Client: What surface of the target does the binder cover?

Consultant: The target is a cutinase family protein from Actinomycetes. The binder, a 90-residue minibinder, threads its first strand between two target strands and lays its remaining sheet against nearby loops and a helix. Every structure and outcome here is a computed prediction, not a laboratory measurement.

Client: The target sequence is: MYSALQKKITGKTLSSYKVNYPADLSLTSAAQGNTDLVNHVKSQAAACPNQRFILVGYSQGANVVDNSIGISSAGAVVGSPIVATIPAALEPRVAAVLLFGNPIRAIGKSVTGTYQSRTIDFCAKGDPVCENGGGDVGAHLGYTANADAAATFAAGKV

The starting binder is: VQVLEVDDDAFRLLMRRYYDDDGRYVGRILVVEDADDDDPDSEAYIYVYVDGEAHRYRSRLGRLRRDLEALRRRYGLPKPEEVSYYRFRR

The two are predicted to dock like this:
Amino acid sequence: MYSALQKKITGKTLSSYKVNYPADLSLTSAAQGNTDLVNHVKSQAAACPNQRFILVGYSQGANVVDNSIGISSAGAVVGSPIVATIPAALEPRVAAVLLFGNPIRAIGKSVTGTYQSRTIDFCAKGDPVCENGGGDVGAHLGYTANADAAATFAAGKV
Amino acid sequence: VQVLEVDDDAFRLLMRRYYDDDGRYVGRILVVEDADDDDPDSEAYIYVYVDGEAHRYRSRLGRLRRDLEALRRRYGLPKPEEVSYYRFRR
């Protein structure tokens, strides 16, 4: 995803941060990711008054992003309850949200509210993680095909 | 501008779909398990989809076969017609 963003976003300094969490099936994995993401946003926003963010979440990582922007992933595949949210004062610092294989979609949920217009959500046809009744488990690995479209969307937000 | 990346580690998906005697779809079971862990105590999740509802159960890799059969019987699901298996890696 990052290299596609570099190609589309010119004239701005880009950097990346990988959210530090287990990314496994433990009961605390998504909660650790949720905590790390929110703490990182707070720290960076405090240190850098003009810092803006693009949030990128894949699979369980989409659950982490959902929780961090106030949309509970509880009940979704590999989902968990919210343990932290980006403070309302910092919401304008989040320029875009890019979601791939987002598990809350399979339970009829999506990003709503102030983040809705800044979010693009990709669910491959047949992906059982994000599509209720999905029959193609291999579809969950095909999201590199969406990288260019996601980068174009994000470039329009920065 | 900083890109915050929230990736996921590889895990395996196994899916069984169930059909009645007329060939009509009646439900499915999705299993999520660790991709590279053969430890029988490794965690697994079983999601049973019947009557438009999803039910989540915790299992272990070493109990998965027994737990799947128990859940199939509990929900009155007929013999499985299809199993899909796929592993995710970083």
């Amino acid at each position: 995803m990052y290299s596609a963003l570099q190609k589309k976003i010119t004239g701005k300094t880009l950097s990346s941060y990988k959210v530090n969490y287990p990314a496994d099936l433990s009961l605390t994995s998504a909660a650790q990711g949720n905590t790390d993401l929110v703490n990182h946003v707070k720290s960076q926003a405090a240190a850098c008054p003009n810092q803006r963010f693009i949030l990128v979440g894949y699979s369980q990582g989409a659950n982490v992003v959902d929780n961090s922007i106030g949309i509970s992933s509880a009940g979704a595949v590999v989902g968990s309850p919210i343990v932290a949210t980006i403070p309302a004062a910092l919401e304008p610092r989040v320029a875009a949200v890019l979601l791939f294989g987002n598990p809350i979609r399979a339970i009829g949920k999506s990003v709503t509210g102030t983040y809705q217009s800044r979010t693009i959500d990709f669910c491959a046809k047949g992906d059982p993680v994000c599509e209720n009744g999905g029959g193609d488990v291999g579809a969950h690995l095909g999201y590199t095909a969406n990288a260019d479209a996601a980068a174009t969307f994000a470039a329009g937000k920065v | 501008v900083q890109v915050l990346e929230v990736d996921d580690d590889a895990f395996r998906l196994l899916m069984r779909r169930y059909y009645d005697d007329d060939g009509r779809y009646v439900g499915r079971i999705l299993v999520v398990e660790d991709a590279d862990d053969d430890d029988p105590d490794s965690e697994a999740y079983i999601y049973v989809y019947v009557d438009g509802e999803a039910h989540r159960y915790r299992s272990r890799l070493g109990r998965l076969r027994r737990d799947l059969e128990a859940l199939r019987r509990r929900y009155g699901l007929p013999k499985p017609e299809e199993v899909s298996y796929y592993r995710f890696r970083r």

With alanine in place of binder Leu13 and tyrosine in place of Phe88, does the design gain or lose affinity?

Consultant: It is predicted to lose affinity. Leu13 rests on target Val129 and Val137, and Phe88 on target Leu141, but the variant has no reliable pose. Shrinking one nonpolar side chain and adding a hydroxyl to the other may both disturb this hydrophobic patch. The starting binder remains the parent sequence, the best so far, on which substitutions are made.

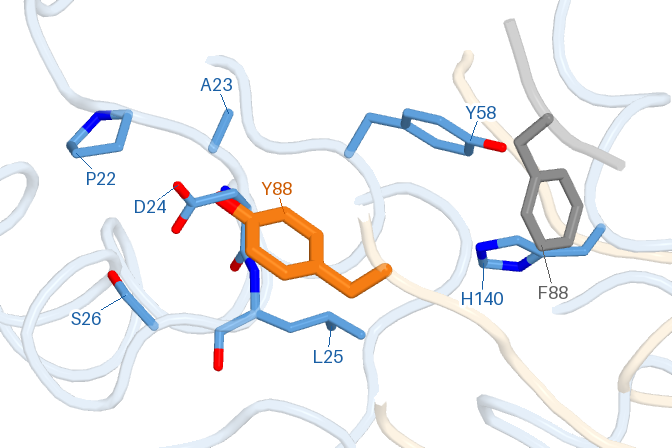
Tyrosine in place of Phe88, overlaid on the parent pose near target Leu25, Tyr58 and His140, with the old side chain gray, the new orange and target residues blue. Throughout, dashed lines are the polar contacts of just the one model drawn; a bond that most other predictions lack is treated as absent in the text.

Client: Gain, loss or no change from alanine in place of Asp9?

Consultant: No change is predicted, so the parent sequence stays. This loop position gives up its backbone hydrogen bond and packing with target Ala23 and touches Asp24 instead. Binder Asp8 also loses hydrogen bonds to target Ser59 and the Gln60 backbone, suggesting that these loop bonds contribute little.

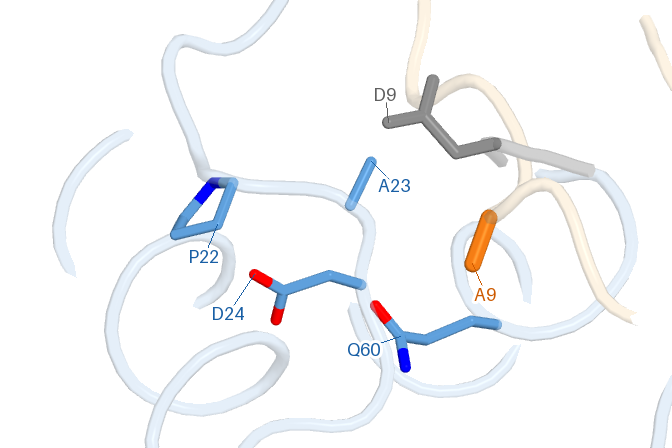
Alanine in place of Asp9, beside target Ala23 and Asp24.

Client: Is the design with alanine in place of Val6 predicted to bind more strongly?

Consultant: No, it appears comparable and is not kept. This first-strand position loses contact with target Tyr21 and Val65 but still reaches Val19, Gly61 and Val64. Its backbone bonds to target Val56 and Tyr58 survive, which may be why a smaller side chain suffices.

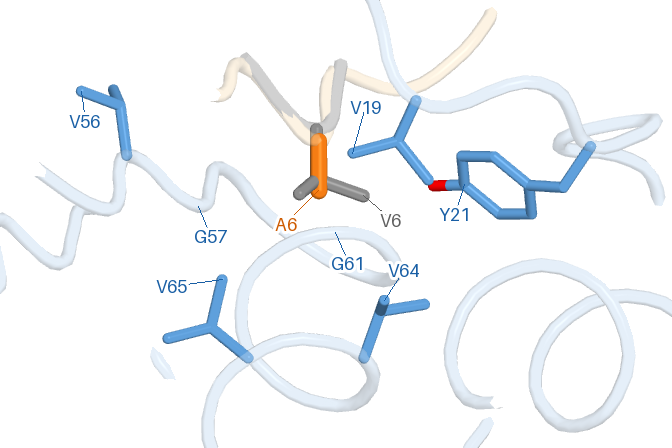
Alanine in place of Val6, among target Val19, Tyr21, Val64 and Val65.

Client: Is binding preserved, improved or reduced with glutamine in place of Met15 and histidine in place of Tyr47?

Consultant: Preserved, in the prediction, and neither is carried forward. Met15 only grazes the target loop around Gly134, whereas glutamine hydrogen-bonds to that glycine's backbone and meets Val137. Histidine keeps the tyrosine's contact with target Val77. The added bond brings no evident net benefit.

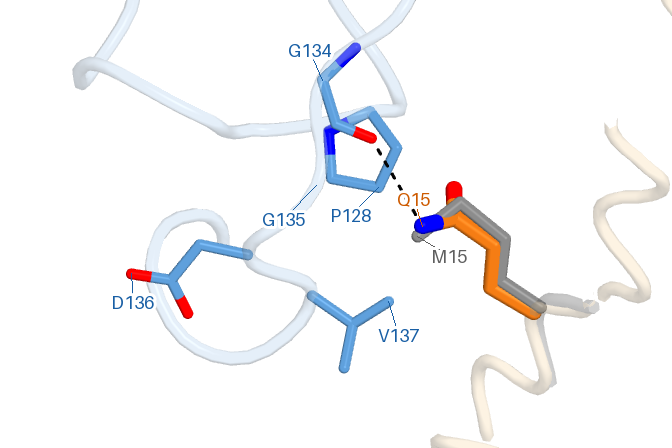
Glutamine in place of Met15, near target Gly134 and Val137.

Client: Does affinity rise or fall with glutamine in place of Ser84 and alanine in place of Tyr86?

Consultant: Predicted affinity rises, and this becomes the parent sequence. On the binder's last strand, Ser84 hardly reaches target Val137, while the longer glutamine lies against it and hydrogen-bonds to the backbones of Gly135 and Val137. Alanine still touches target Val137 and Leu141, so the ring seems dispensable. Either substitution, or both, could be responsible.

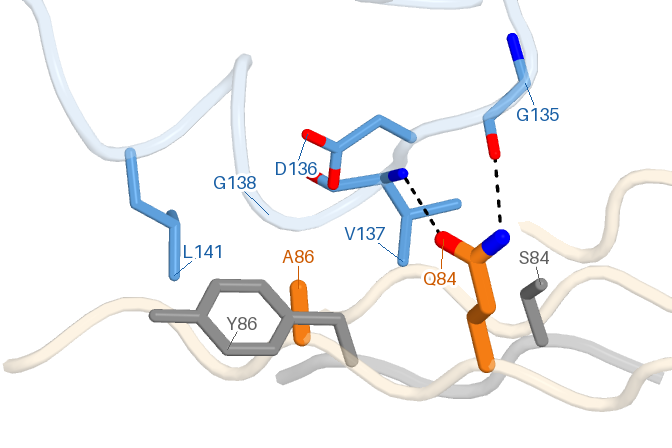
Glutamine in place of Ser84 and alanine in place of Tyr86, facing target Gly135, Val137 and Leu141.

Client: Gain, loss or no change from tyrosine in place of Met15?

Consultant: A predicted loss, so methionine stays. In this parent it contacts target Pro128, Gly135 and Val137. Tyrosine keeps those and adds a bond to the Gly134 backbone, but binder Val32 loses target Leu25. The rigid ring may shift the sheet, costing more than it adds.

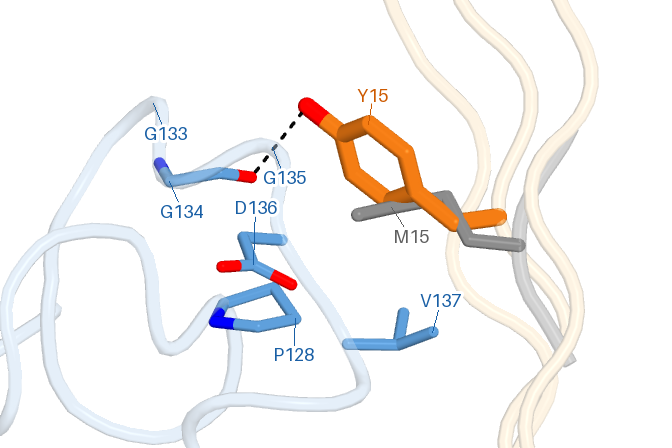
Tyrosine in place of Met15, against target Pro128, Gly134, Gly135 and Val137.

Client: Would glutamate in place of Gln84 bind more strongly?

Consultant: No, it is predicted to bind more weakly and is dropped. The bonds to the target's Gly135 and Val137 backbones disappear, leaving only glancing contact. Glutamate cannot donate hydrogen bonds as the amide does, and its negative charge may be unwelcome beside target Asp136.

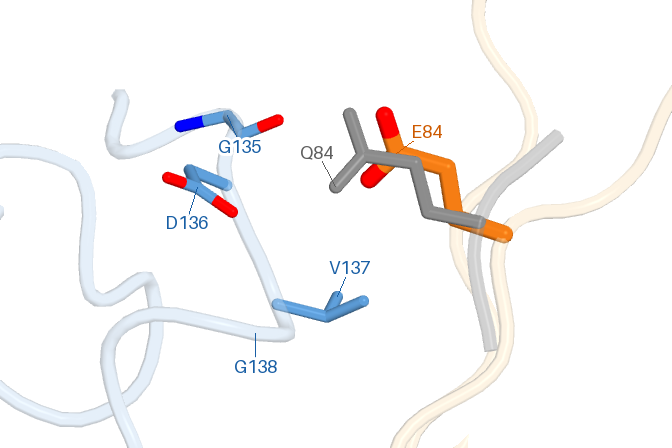
Glutamate in place of Gln84, near target Gly135, Asp136 and Val137.

Client: Is binding preserved, improved or reduced with tryptophan in place of Leu4?

Consultant: Reduced, by the prediction, so leucine stays. It sits among target Tyr17, Leu37, His40, Phe53 and Leu55. Tryptophan keeps these and reaches Val41 and Gln44, but binder Val1 and Gln2 lose some of their original packing. The larger ring probably crowds the pocket and nudges the strand.

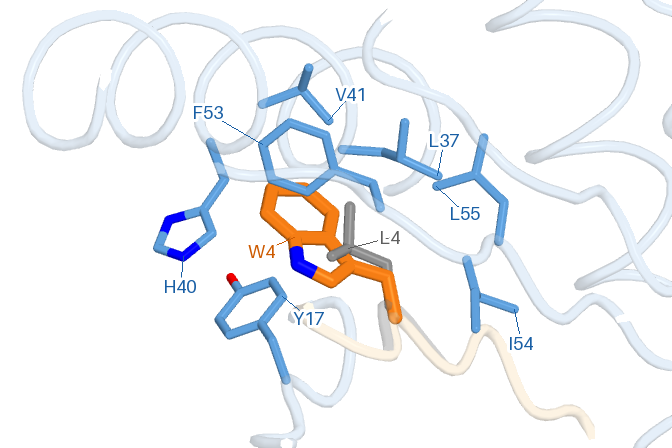
Tryptophan in place of Leu4, among target Tyr17, Leu37, His40 and Phe53.

Client: Does leucine in place of Arg87 gain or lose affinity?

Consultant: It is expected to lose affinity and is set aside. Arginine, on the last strand, only brushes target Leu141, and leucine makes no consistent contact. The contacts do not explain this loss.

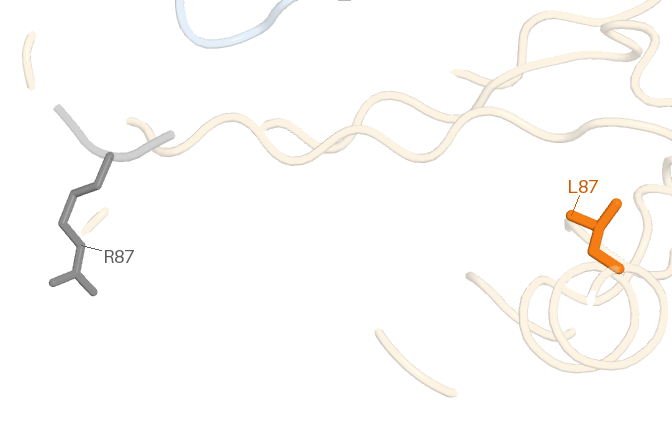
Leucine in place of Arg87, with the earlier binder overlaid on the new pose and no target residue near enough to draw.

Client: Gain, loss or no change from alanine in place of Glu33?

Consultant: A computed loss, so glutamate stays. Both side chains, on the third strand, merely skim target Leu25. Binder Asp8 and Asp9 even gain hydrogen bonds to the target, so the interface offers no clear reason.

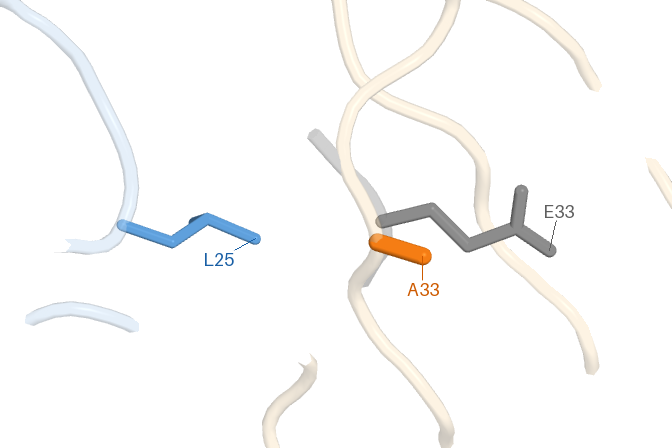
Alanine in place of Glu33, near target Leu25.

Client: With leucine in place of Ala44 and phenylalanine in place of Tyr47, is stronger binding predicted?

Consultant: No, it appears weaker, and neither is kept. Position 44 stays at the fringe of target Leu25. Phenylalanine still meets target Val77 but lacks the hydroxyl that bonds to the Val78 backbone, and binder Val32, Glu43 and Tyr45 all lose contacts with target Leu25. Histidine at 47 was tolerated in an earlier pair, so the missing hydroxyl may not be the whole cause.

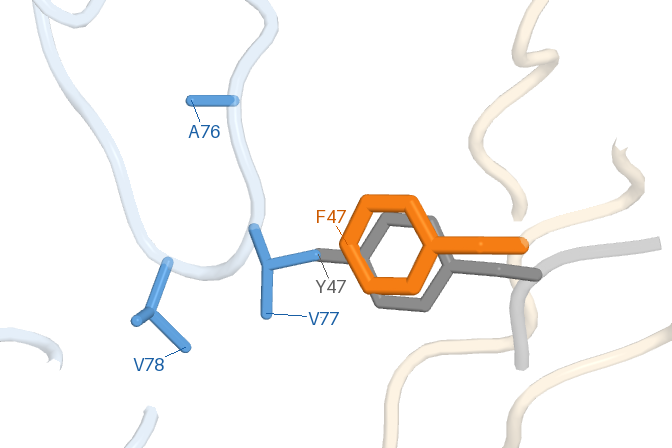
Phenylalanine in place of Tyr47, beside target Val77 and Val78.

Client: Is binding preserved, improved or reduced with proline in place of Asp8?

Consultant: Greatly improved, in the prediction, making this the new parent sequence. Aspartate, in the loop after the first strand, touches target Tyr58 and hydrogen-bonds to Ser59 and the Gln60 backbone. Proline keeps only the Tyr58 contact, and binder Phe11 now joins it on that ring. Proline may stiffen the turn in a useful shape while avoiding the cost of burying a charge.

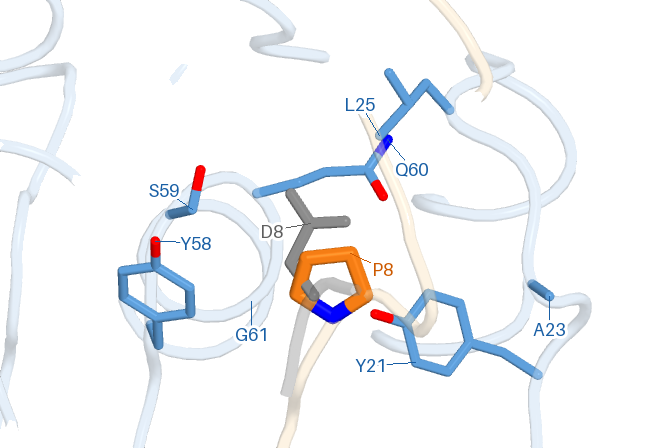
Proline in place of Asp8, near target Tyr58, Ser59 and Gln60.

Client: Does affinity rise or fall with tyrosine in place of Leu13 and lysine in place of Arg17?

Consultant: Predicted affinity falls sharply, so both are dropped. Tyrosine keeps leucine's contacts with target Val129, Val137 and His140 and bonds to Ser59. Lysine bonds to the backbone of target Gly135, which arginine hardly touches. However, binder Phe11 leaves target Tyr58, Ser59 and His140 for Asp24, Gln60 and Val78. The tyrosine may be displacing it, though the pair cannot be separated.

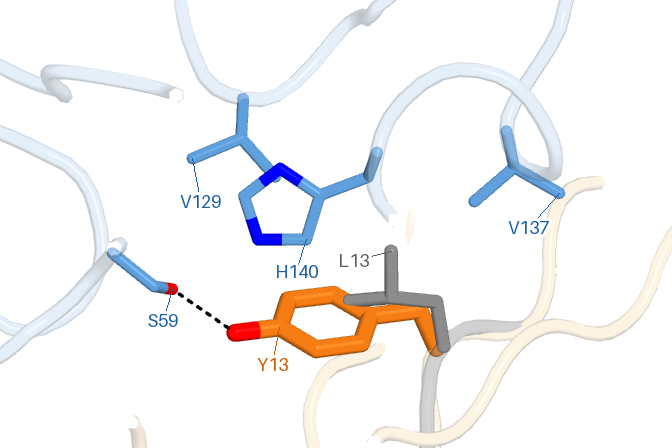
Tyrosine in place of Leu13, among target Ser59, Val129, Val137 and His140.

Client: Gain, loss or no change from arginine in place of Leu13 and phenylalanine in place of Tyr85?

Consultant: A large predicted loss, with no dependable pose, so the parent sequence stands. Tyr85 has only marginal contact with target Val137, whereas Leu13 nestles against target Val129, Val137 and His140. A charge in that largely nonpolar site is the likelier cause, though it is not tested alone.

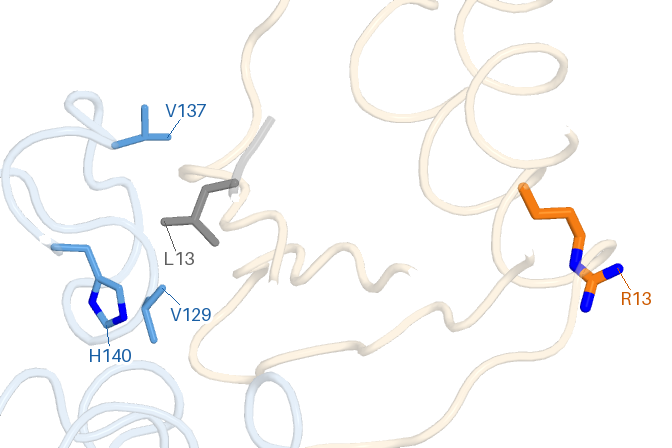
Arginine in place of Leu13, overlaid on the parent pose by target Val129, Val137 and His140.

Client: Would asparagine in place of Gln2 and serine in place of Gln84 bind more strongly?

Consultant: No, predicted binding is comparable, and the glutamines stay. Asparagine keeps the bond to target His40 and the backbone pairing with Arg52 and Ile54, trading contacts with Ser16 and Tyr17 for Ser15 and Gln51. Serine loses the backbone bonds to target Gly135 and Val137. Unless asparagine compensates, those bonds are not essential, and the earlier glutamate may suffer mainly from its charge.

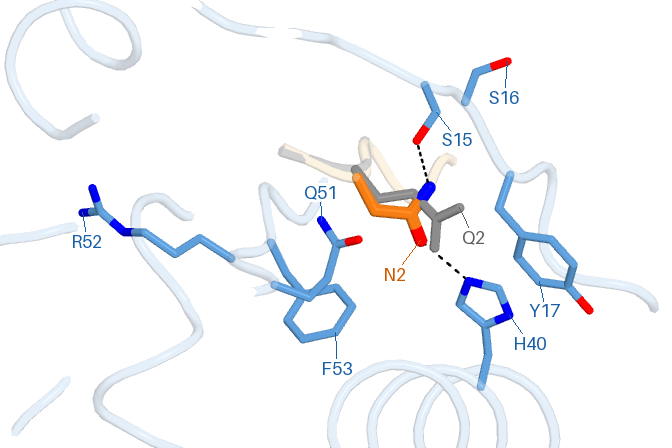
Asparagine in place of Gln2, near target Ser15, His40, Gln51 and Phe53.

Client: Is binding preserved, improved or reduced with leucine in place of Glu5 and tryptophan in place of Phe11?

Consultant: Greatly reduced, by the prediction, and neither is kept. Leucine retains the backbone bonds to target Tyr17 and Val19 and adds packing on Lys18 and Val56. Tryptophan keeps target Leu25 but exchanges Tyr58, Ser59 and His140 for Asp24, Gln60 and Val78. That resembles Phe11's shift in the Tyr13 design, suggesting that this ring's position matters, although leucine could contribute.

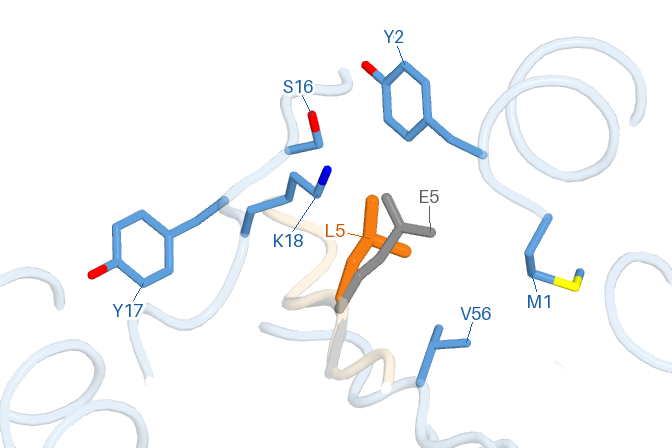
Leucine in place of Glu5, beside target Tyr17, Lys18 and Val56.

Client: Which design is best overall?

Consultant: The one with proline in place of Asp8, glutamine in place of Ser84 and alanine in place of Tyr86. It is predicted to bind far better than the start, with a confidently modelled interface.

Its sequence is: VQVLEVDPDAFRLLMRRYYDDDGRYVGRILVVEDADDDDPDSEAYIYVYVDGEAHRYRSRLGRLRRDLEALRRRYGLPKPEEVQYARFRR

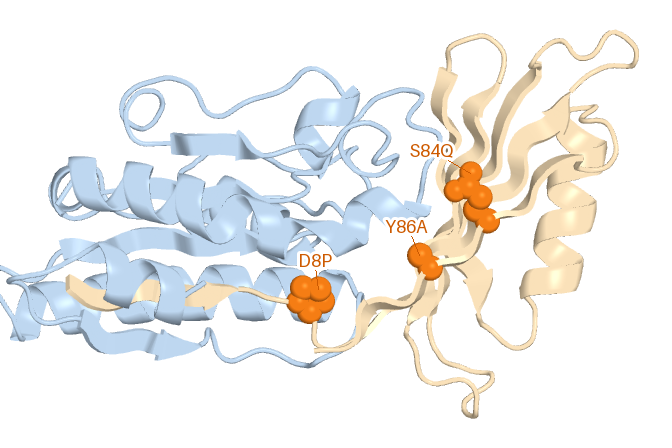
The whole final complex, with the target pale blue, the binder pale orange and side chains that differ from the start as orange spheres.

Client: What does this target want from a binder?

Consultant: The predictions favor a first strand, binder residues 1 to 6, whose backbone pairs with target Thr13 to Val19 on one side and Arg52 to Tyr58 on the other. Leucine suits position 4, valine or alanine position 6, and proline position 8, against target Tyr58.

Beyond that strand, they favor nonpolar side chains of fitting size: binder Phe11 by target Tyr58 and His140, Leu13 and Met15 against target Val137, and Phe88 on target Leu141. Binder position 84 suits a neutral polar residue, 86 can be small, and Tyr47 is worth keeping by target Val77 and Val78.

They argue against tryptophan at binder position 4, tyrosine at 15 and a negative charge at 84 and, from paired substitutions only, against replacing Leu13 or enlarging Phe11. Binder Glu33 and Arg87 are best retained despite their slight contact. Added hydrogen bonds alone do not reliably improve predicted binding, particularly when neighboring packing is lost.